# Substitutions in an antibody Fv against a BON domain-containing protein

The target is a BON domain-containing protein from Actinomycetes.

Target sequence: MNARPAPQPTGHYELRIDGHLDEHWSTWFGGLSLTHADDGTTILRGPVTDQAELHGLLAKVRDLGATLLSVNAIDADPPRC

Starting Fv, numbered sequentially along its heavy (H:) and light (L:) chains, whose prefixes distinguish its residues from the target's: VH: QVQLQESGPGLVKPSETLSLTCTVSGFSVGGNHWHWVRQAPGKGLEWLGVILAYGSTSYNTPFTSRLTISVDTSKNQFSLKLSSVTAADTAVYYCARSKLLYLDHWGQGTLVTVSS VL: EIVLTQSPDFQSVTPKEKVTITCRASQSSDGPHHWYQQKPDQSPKLLIKHASTLASGIPSRFSGSGSGTDFTLTINSLEAEDAATYYCQQMDVTTSTFGQGTKLEIK

Computed backbone of the complex, before any changes:
């Protein structure tokens, strides 16, 4: 009957790095949100439009001299239900 | 913990090359960005340059033609060479580490005098 | 090429007073701004990182603020051990510069 449309969302990513970065760094990372975890890590979260942008973010982490702990693809904004 | 120790000759003749080594202990020299900073007697701090964890270097503009920073991973060291020195290069030389774009650990400094 | 200008160059202060040191950049940059303390015959020591975050082990009487081109280091109740020269720094991945320094003496 109905075919469901295939979703084609811009991917969202979560990068976790060792160390504390204040909100000043959000612009450096293309506007990703920054969250400080209790364990002394910083979480960068937001949309990443393609793999080239993702690798650009990884290079920025490297250039800071930061230790990258994880990179995870995550769901976009939750559905409104 | 991280410990940095500068070593090299304390006296260098004009026109020769100033050569210093920073020995890193407490972890591998890999994975960090390494800097040289100097301070002429009675003067302020002057940043000389950096070698990034992946081997790229960048030098302060006045030093681009004279300065070389390099890493020796087998000895866990990084080094500075400054060619064609003059009395203006007399200073205390510091090695330092950066993380998250701040210098969190410094060596004790070594005085280098450029004199005939 | 960013130039950092500190003010004052020198200040003689009474213990327990509040001290304010300023650092003005010739232009904005993406890189963070830091403060270092250097006592005579010692290496510099990080005080404030990323404009406002205290470094590990630094007393809470020190604080930093600022953004853009104007940055401030504050010592809220000066102690004798705070007699030192203070440097601001701006740092990017491939470049860095220091201010000329501010020397504090205790009266």
């Amino acid at each position: 009957m109905n075919a469901r449309p295939a979703p084609q969302p811009t991917g969202h990513y979560e990068l976790r790095i060792d160390g504390h970065l204040d909100e000043h760094w959000s612009t450096w990372f293309g506007g990703l949100s920054l969250t400080h975890a209790d364990d002394g890590t910083t979480i960068l979260r937001g949309p990443v439009t393609d793999q080239a942008e993702l690798h650009g973010l990884l290079a920025k982490v490297r250039d800071l001299g930061a230790t990258l702990l994880s990179v995870n693809a995550i769901d976009a904004d939750p559905p409104r239900c | 913990q991280v410990q940095l120790q500068e070593s090299g000759p304390g006296l260098v003749k004009p026109s020769e090359t100033l050569s210093l080594t920073c020995t890193v202990s407490g972890f591998s020299v890999g994975g960090n960005h390494w800097h040289w900073v100097r301070q002429a007697p009675g003067k302020g701090l002057e940043w000389l340059g950096v070698i990034l964890a992946y081997g790229s270097t960048s030098y302060n503009t006045p030093f681009t033609s004279r300065l070389t920073i390099s890493v020796d991973t087998s000895k866990n060291q990084f080094s500075l060479k400054l060619s064609s020195v003059t009395a203006a290069d007399t200073a205390v030389y510091y090695c330092a580490r950066s993380k998250l774009l701040y210098l969190d650990h410094w060596g004790q400094g070594t005085l280098v005098t450029v004199s005939s | 090429e960013i130039v950092l200008t500190q003010s004052p160059d020198f200040q003689s202060v009474t213990p327990k007073e509040k001290v304010t040191i300023t650092c003005r950049a010739s232009q904005s940059s993406d890189g963070p701004h830091h403060w270092y303390q250097q006592k005579p015959d010692q290496s510099p020591k990080l005080l404030i990182k990323h404009a406002s975050t205290l470094a590990s082990g630094i007393p809470s009487r020190f604080s930093g603020s600022g953004s853009g081109t104007d940055f401030t280091l504050t010592i809220n109740s000066l102690e004798a051990e705070d007699a030192a020269t203070y440097y601001c720094q701006q740092m990017d991945v491939t470049t860095s510069t220091f201010g000329q320094g501010t020397k504090l003496e205790i009266k």

All structures and binding outcomes here are computed predictions rather than measurements.

## H:Lys99Tyr

I would call H:Lys99Tyr neutral for predicted binding relative to the starting design, which serves as the template until a variant improves on it. In CDR-H3, the lysine hydrogen-bonds to the backbone of target Gly65, whereas tyrosine only grazes Asp18, Gly19, Leu64 and Gly65. L:His50 gains contact with His24, and the lost bond has no evident net cost.

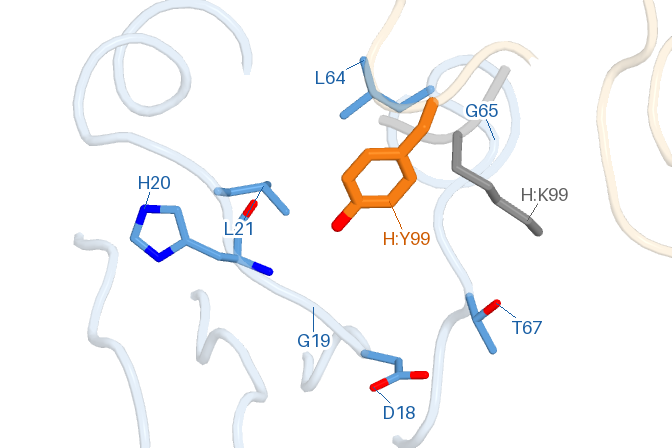
H:Lys99Tyr, with the old side chain in gray, the new one in orange and target residues, including Asp18, Leu64 and Gly65, in blue. These views use one predicted model apiece and draw its polar contacts as dashes; some don't hold up in repeat predictions, and the text doesn't count them.

## L:Ser52Val

The L:Ser52Val variant is expected to bind about as well as the template. Neither side chain at this CDR-L2 position keeps in contact with the target, so the added hydrophobic surface has no partner. Nearby, L:His50 again picks up His24 without apparent benefit.

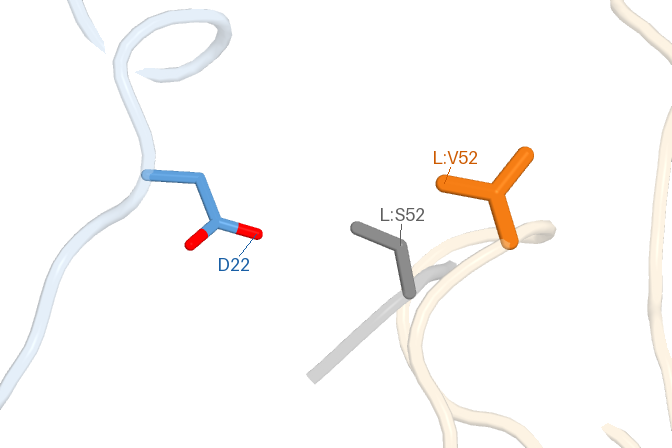
L:Ser52Val, shown with target Asp22.

## L:Pro32Met

For L:Pro32Met, the predicted change in binding is negligible. The CDR-L1 proline rests against target Trp25, and the longer methionine reaches both Trp25 and His24. Extra nonpolar contact with this helix seems insufficient by itself.

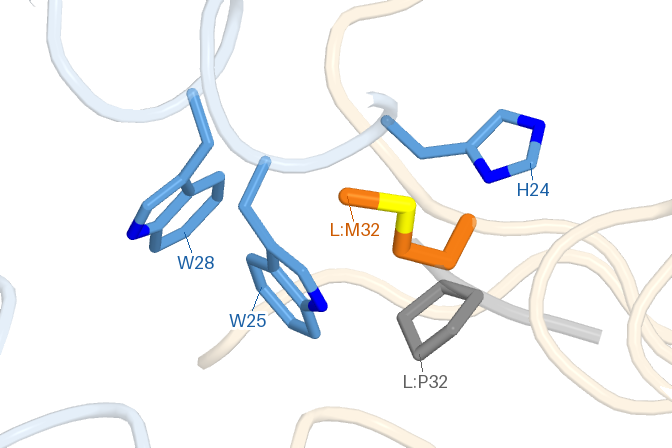
L:Pro32Met with target His24, Trp25 and Trp28.

## H:Leu101Asn

The call for H:Leu101Asn is that predicted binding falls sharply. The CDR-H3 leucine lies against target Trp25 and Leu64, but with asparagine the complex cannot be modelled reliably. A polar amide is probably a poor replacement on this hydrophobic patch, and the template keeps leucine.

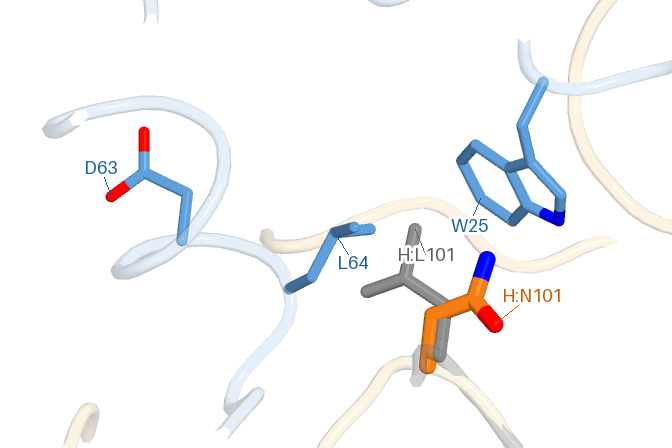
H:Leu101Asn laid onto the template's pose, with target Trp25, Asp63 and Leu64.

## L:Ser52Leu

In the L:Ser52Leu variant, modelled binding is about as strong as in the template. Leucine, like valine, finds no lasting partner here. The contact between L:Pro32 and target Trp25 disappears with little consequence.

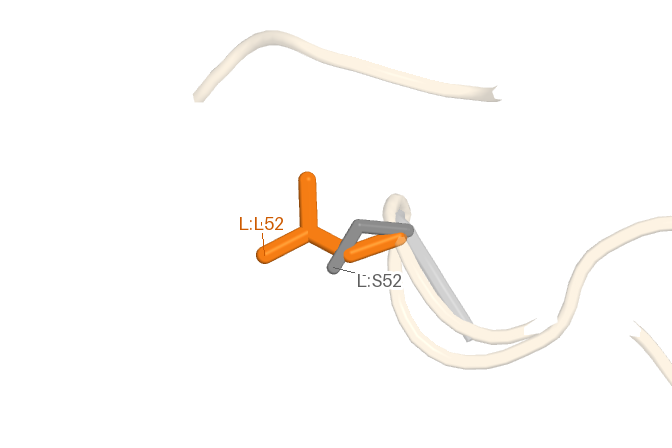
L:Ser52Leu, with the template laid onto the new pose and no target residue close enough to draw.

## H:Lys99Ile

I would rate H:Lys99Ile as neutral for predicted binding. Isoleucine cannot donate the side-chain hydrogen bond to target Gly65 and packs against it instead. The pose shifts: H:Leu100 trades Ala66 for Trp25, while H:Leu101 and L:Pro32 both lose Trp25. These rearrangements appear to balance out.

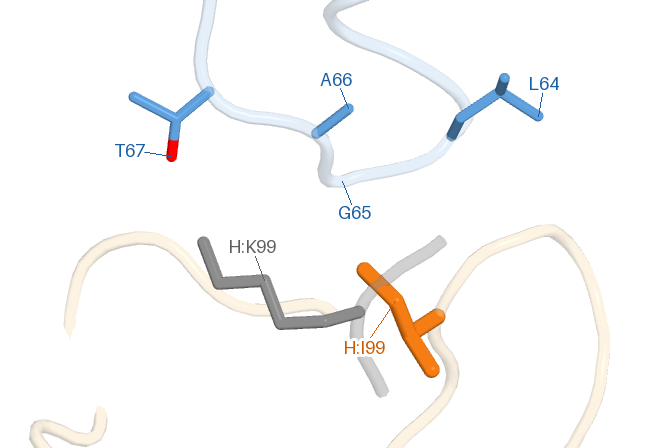
H:Lys99Ile with target Leu64, Gly65, Ala66 and Thr67.

## H:Asn32His

The H:Asn32His variant is predicted to hold the target as well as the template does. Neither the amide nor the imidazole at this CDR-H1 position engages the target consistently, which fits the unchanged outcome.

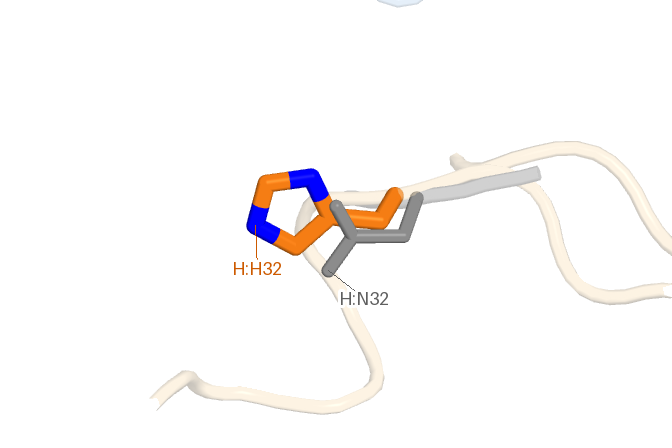
H:Asn32His, with no target residue near enough to show.

## L:Val93Lys

For L:Val93Lys, the computed change in binding is a decrease. The CDR-L3 valine sits against target Asp63. Lysine might seem a natural salt-bridge partner for that aspartate, but the variant has no trustworthy pose to support such a pairing. The long, charged chain may fit poorly where compact valine sits.

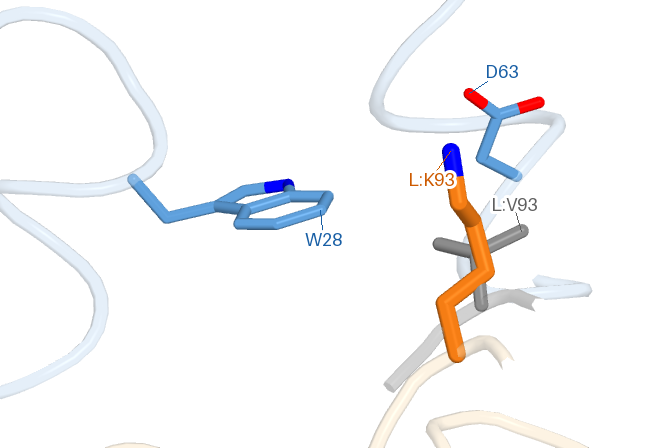
L:Val93Lys with target Trp28 and Asp63.

## L:Asp30Val

The call for L:Asp30Val is that predicted binding stays flat. The CDR-L1 aspartate only brushes target His24 and Trp28, and valine makes no persistent contact. The negative charge at this peripheral position seems to contribute little.

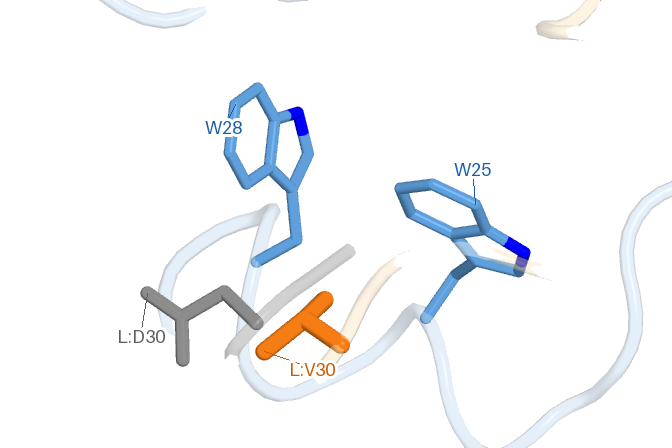
L:Asp30Val with target Trp25 and Trp28.

## L:Thr53Met

With L:Thr53Met, the modelled association is about as strong as the template's. The CDR-L2 threonine scarcely reaches target His20, while methionine lies against Asp22 and His24, and L:His50 also gains His24. However, H:Leu100 loses Ala66, and H:Leu101 and L:Pro32 lose Trp25, so gains at the edge may be offset at the centre.

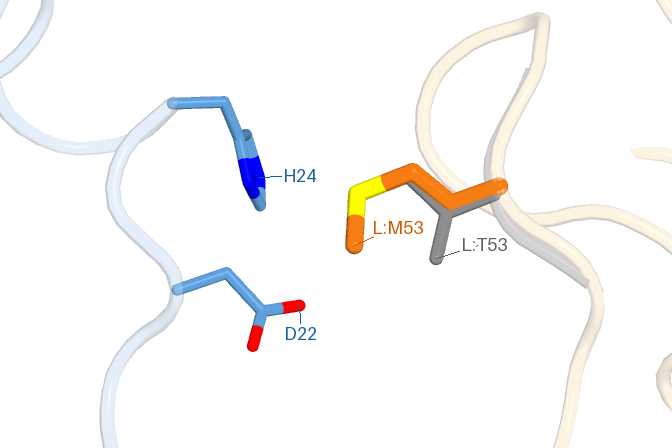
L:Thr53Met with target Asp22 and His24, the template laid onto the new pose.

## L:Val93Tyr

I would count L:Val93Tyr as a loss for predicted binding. Valine's contact with target Asp63 again gives way to an uncertain pose. Since an aromatic and a charged replacement both fare worse, their shared greater size is a plausible cause, and valine stays.

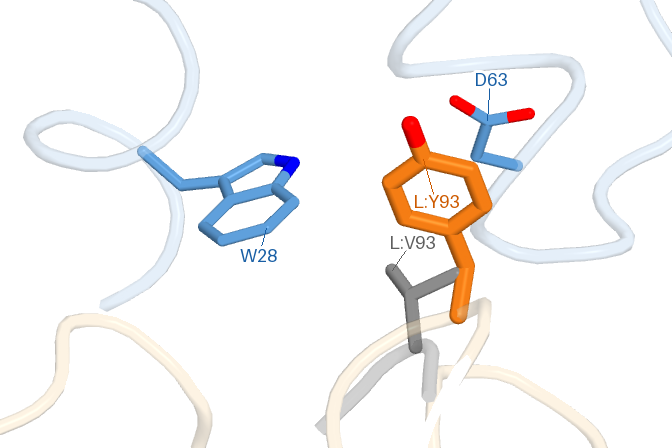
L:Val93Tyr with target Trp28 and Asp63.

## L:His50Tyr

The L:His50Tyr variant is expected to match the template in binding. The CDR-L2 histidine packs against target Trp25, and tyrosine keeps that contact while adding His24. Either aromatic ring appears adequate beside this helix.

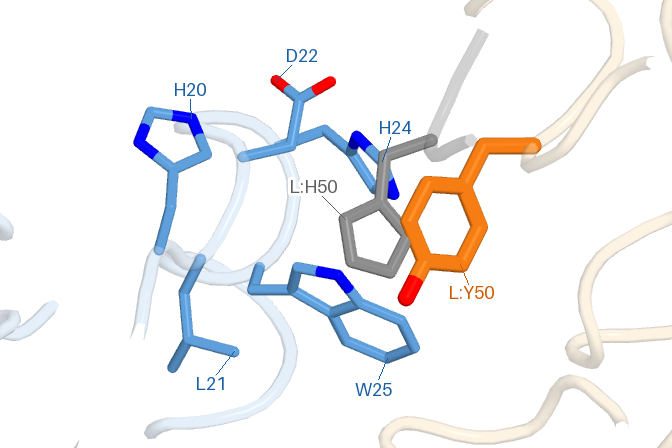
L:His50Tyr with target residues including Asp22, His24 and Trp25.

## H:Lys99Arg

For H:Lys99Arg, essentially no change in binding is predicted. Arginine preserves the charge but loses the hydrogen bond to target Gly65, merely skimming that residue, Asp18 and Leu64. H:Leu100 also loses Ala66, and L:Pro32 loses Trp25. The contacts do not explain why these losses are tolerated.

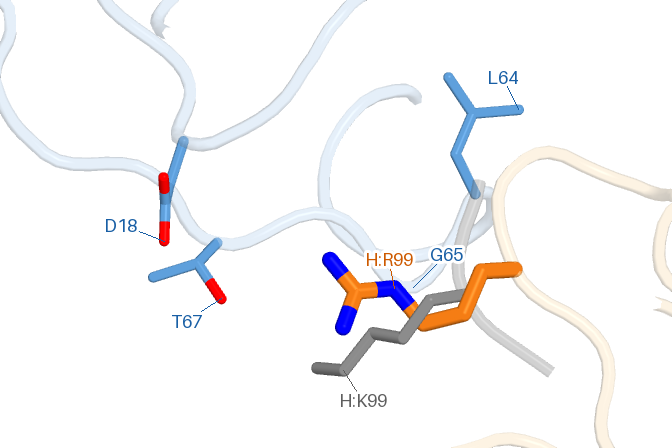
H:Lys99Arg with target Asp18, Leu64, Gly65 and Thr67.

## H:Ala53Ser

The call for H:Ala53Ser is that predicted binding rises, and this variant replaces the starting design as the template. The CDR-H2 alanine has no stable target contact, and serine makes only a glancing one with Arg62. Elsewhere, H:Leu101 gains a backbone-to-backbone hydrogen bond with Leu64. The benefit may therefore be indirect, arising from how CDR-H3 settles on the target.

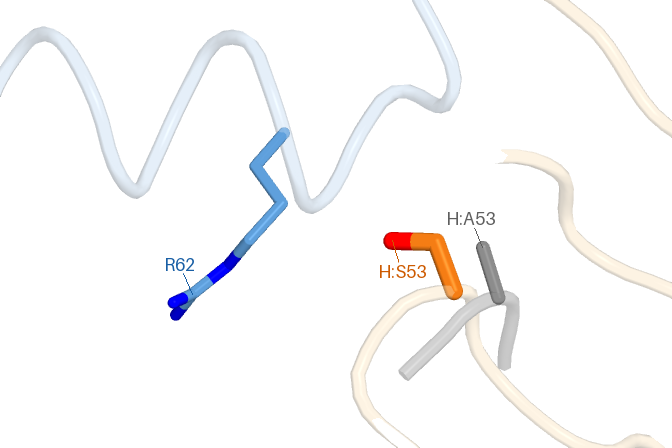
H:Ala53Ser, shown with target Arg62.

## H:Leu101Ile

In the H:Leu101Ile variant, modelled binding is weaker than in the new template. Isoleucine still touches target Leu64, but the backbone hydrogen bond to it is lost, as is the contact of H:Leu100 with Ala66. Branching next to the backbone may disturb the loop's fit, suggesting that shape matters here alongside hydrophobicity. Leucine is retained.

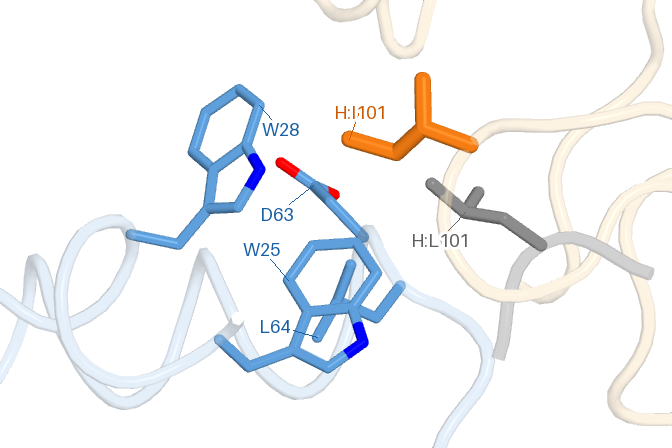
H:Leu101Ile with target Trp25, Trp28, Asp63 and Leu64.

## L:Pro32Glu

I would call L:Pro32Glu a gain for predicted binding, and it joins H:Ala53Ser in the template. Where proline touches only target Trp25, glutamate packs against Trp25 and His24 and hydrogen-bonds to the latter. H:Leu100 exchanges Ala66 for Trp25, and H:Leu101 loses its backbone bond to Leu64, so that bond appears dispensable. Methionine reaches the same helix residues without benefit, which points to the new polar interaction, although it was tested on an earlier template.

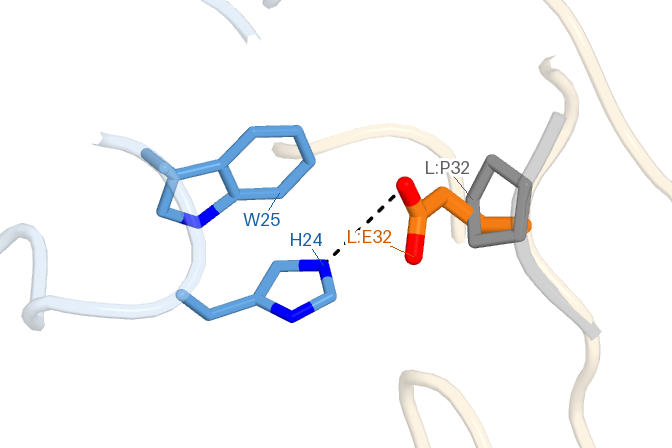
L:Pro32Glu with target His24 and Trp25, the preceding template laid onto the new pose.

## H:Lys99Tyr

The H:Lys99Tyr variant of the current template is predicted to bind more tightly than that template, and the substitution is kept. Lysine packs against target Gly65 and hydrogen-bonds to its backbone, whereas tyrosine gives up the bond and lies across Gly65 and Ala66. The same substitution is neutral in the starting design, where its contacts are faint. H:Ala53Ser, L:Pro32Glu or both may position the ring better against this target loop.

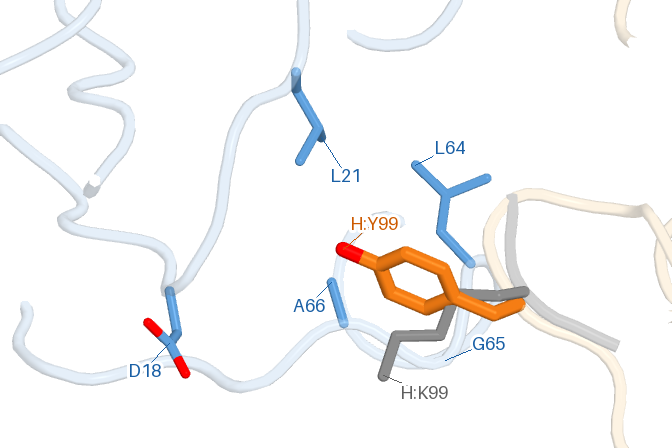
H:Lys99Tyr with target residues including Leu64, Gly65 and Ala66.

## H:Ala53Ser, L:Pro32Glu and H:Lys99Tyr together

The best design carries these three substitutions. It is predicted to bind far better than the starting Fv, and its interface is modelled with confidence.

Final sequence: VH: QVQLQESGPGLVKPSETLSLTCTVSGFSVGGNHWHWVRQAPGKGLEWLGVILSYGSTSYNTPFTSRLTISVDTSKNQFSLKLSSVTAADTAVYYCARSYLLYLDHWGQGTLVTVSS VL: EIVLTQSPDFQSVTPKEKVTITCRASQSSDGEHHWYQQKPDQSPKLLIKHASTLASGIPSRFSGSGSGTDFTLTINSLEAEDAATYYCQQMDVTTSTFGQGTKLEIK

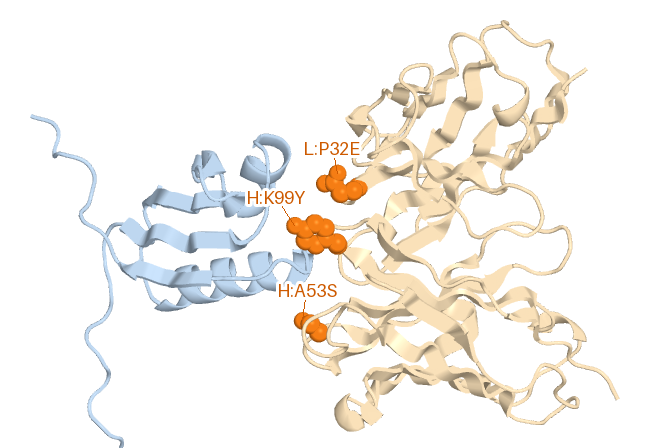
The final complex, with the target in pale blue, the binder in pale orange and the substituted side chains as orange spheres.

The predictions favor a binder that covers the target's hydrophobic Trp25, Trp28 and Leu64 while offering polar partners around them. CDR-H3 supplies the core. H:Leu100 contacts Leu21, Trp25 and Leu64 and forms a backbone hydrogen bond with Leu64, while H:Leu101 contacts both tryptophans and Leu64. Beside them, the aromatic H:Tyr99 covers Gly65 and Ala66, an advantage seen with the small, polar H:Ser53 and with L:Glu32 in place.

On the light chain, the models prefer a side chain that both packs against and hydrogen-bonds to His24, as L:Glu32 does, and the compact L:Val93 against Trp28 and Asp63. L:His50 provides a ring against His24 and Trp25. On the heavy chain, H:His33 hydrogen-bonds to the backbone of Arg62, Asp63 and Gly65, and H:Tyr54 rests on Arg62, although these two residues, like H:Leu100, are untested by substitution.

The predictions argue against polar or beta-branched replacements for H:Leu101 and against long or bulky ones for L:Val93. They also give no reason to add hydrophobic bulk at the peripheral L:Asp30, L:Ser52 or L:Thr53.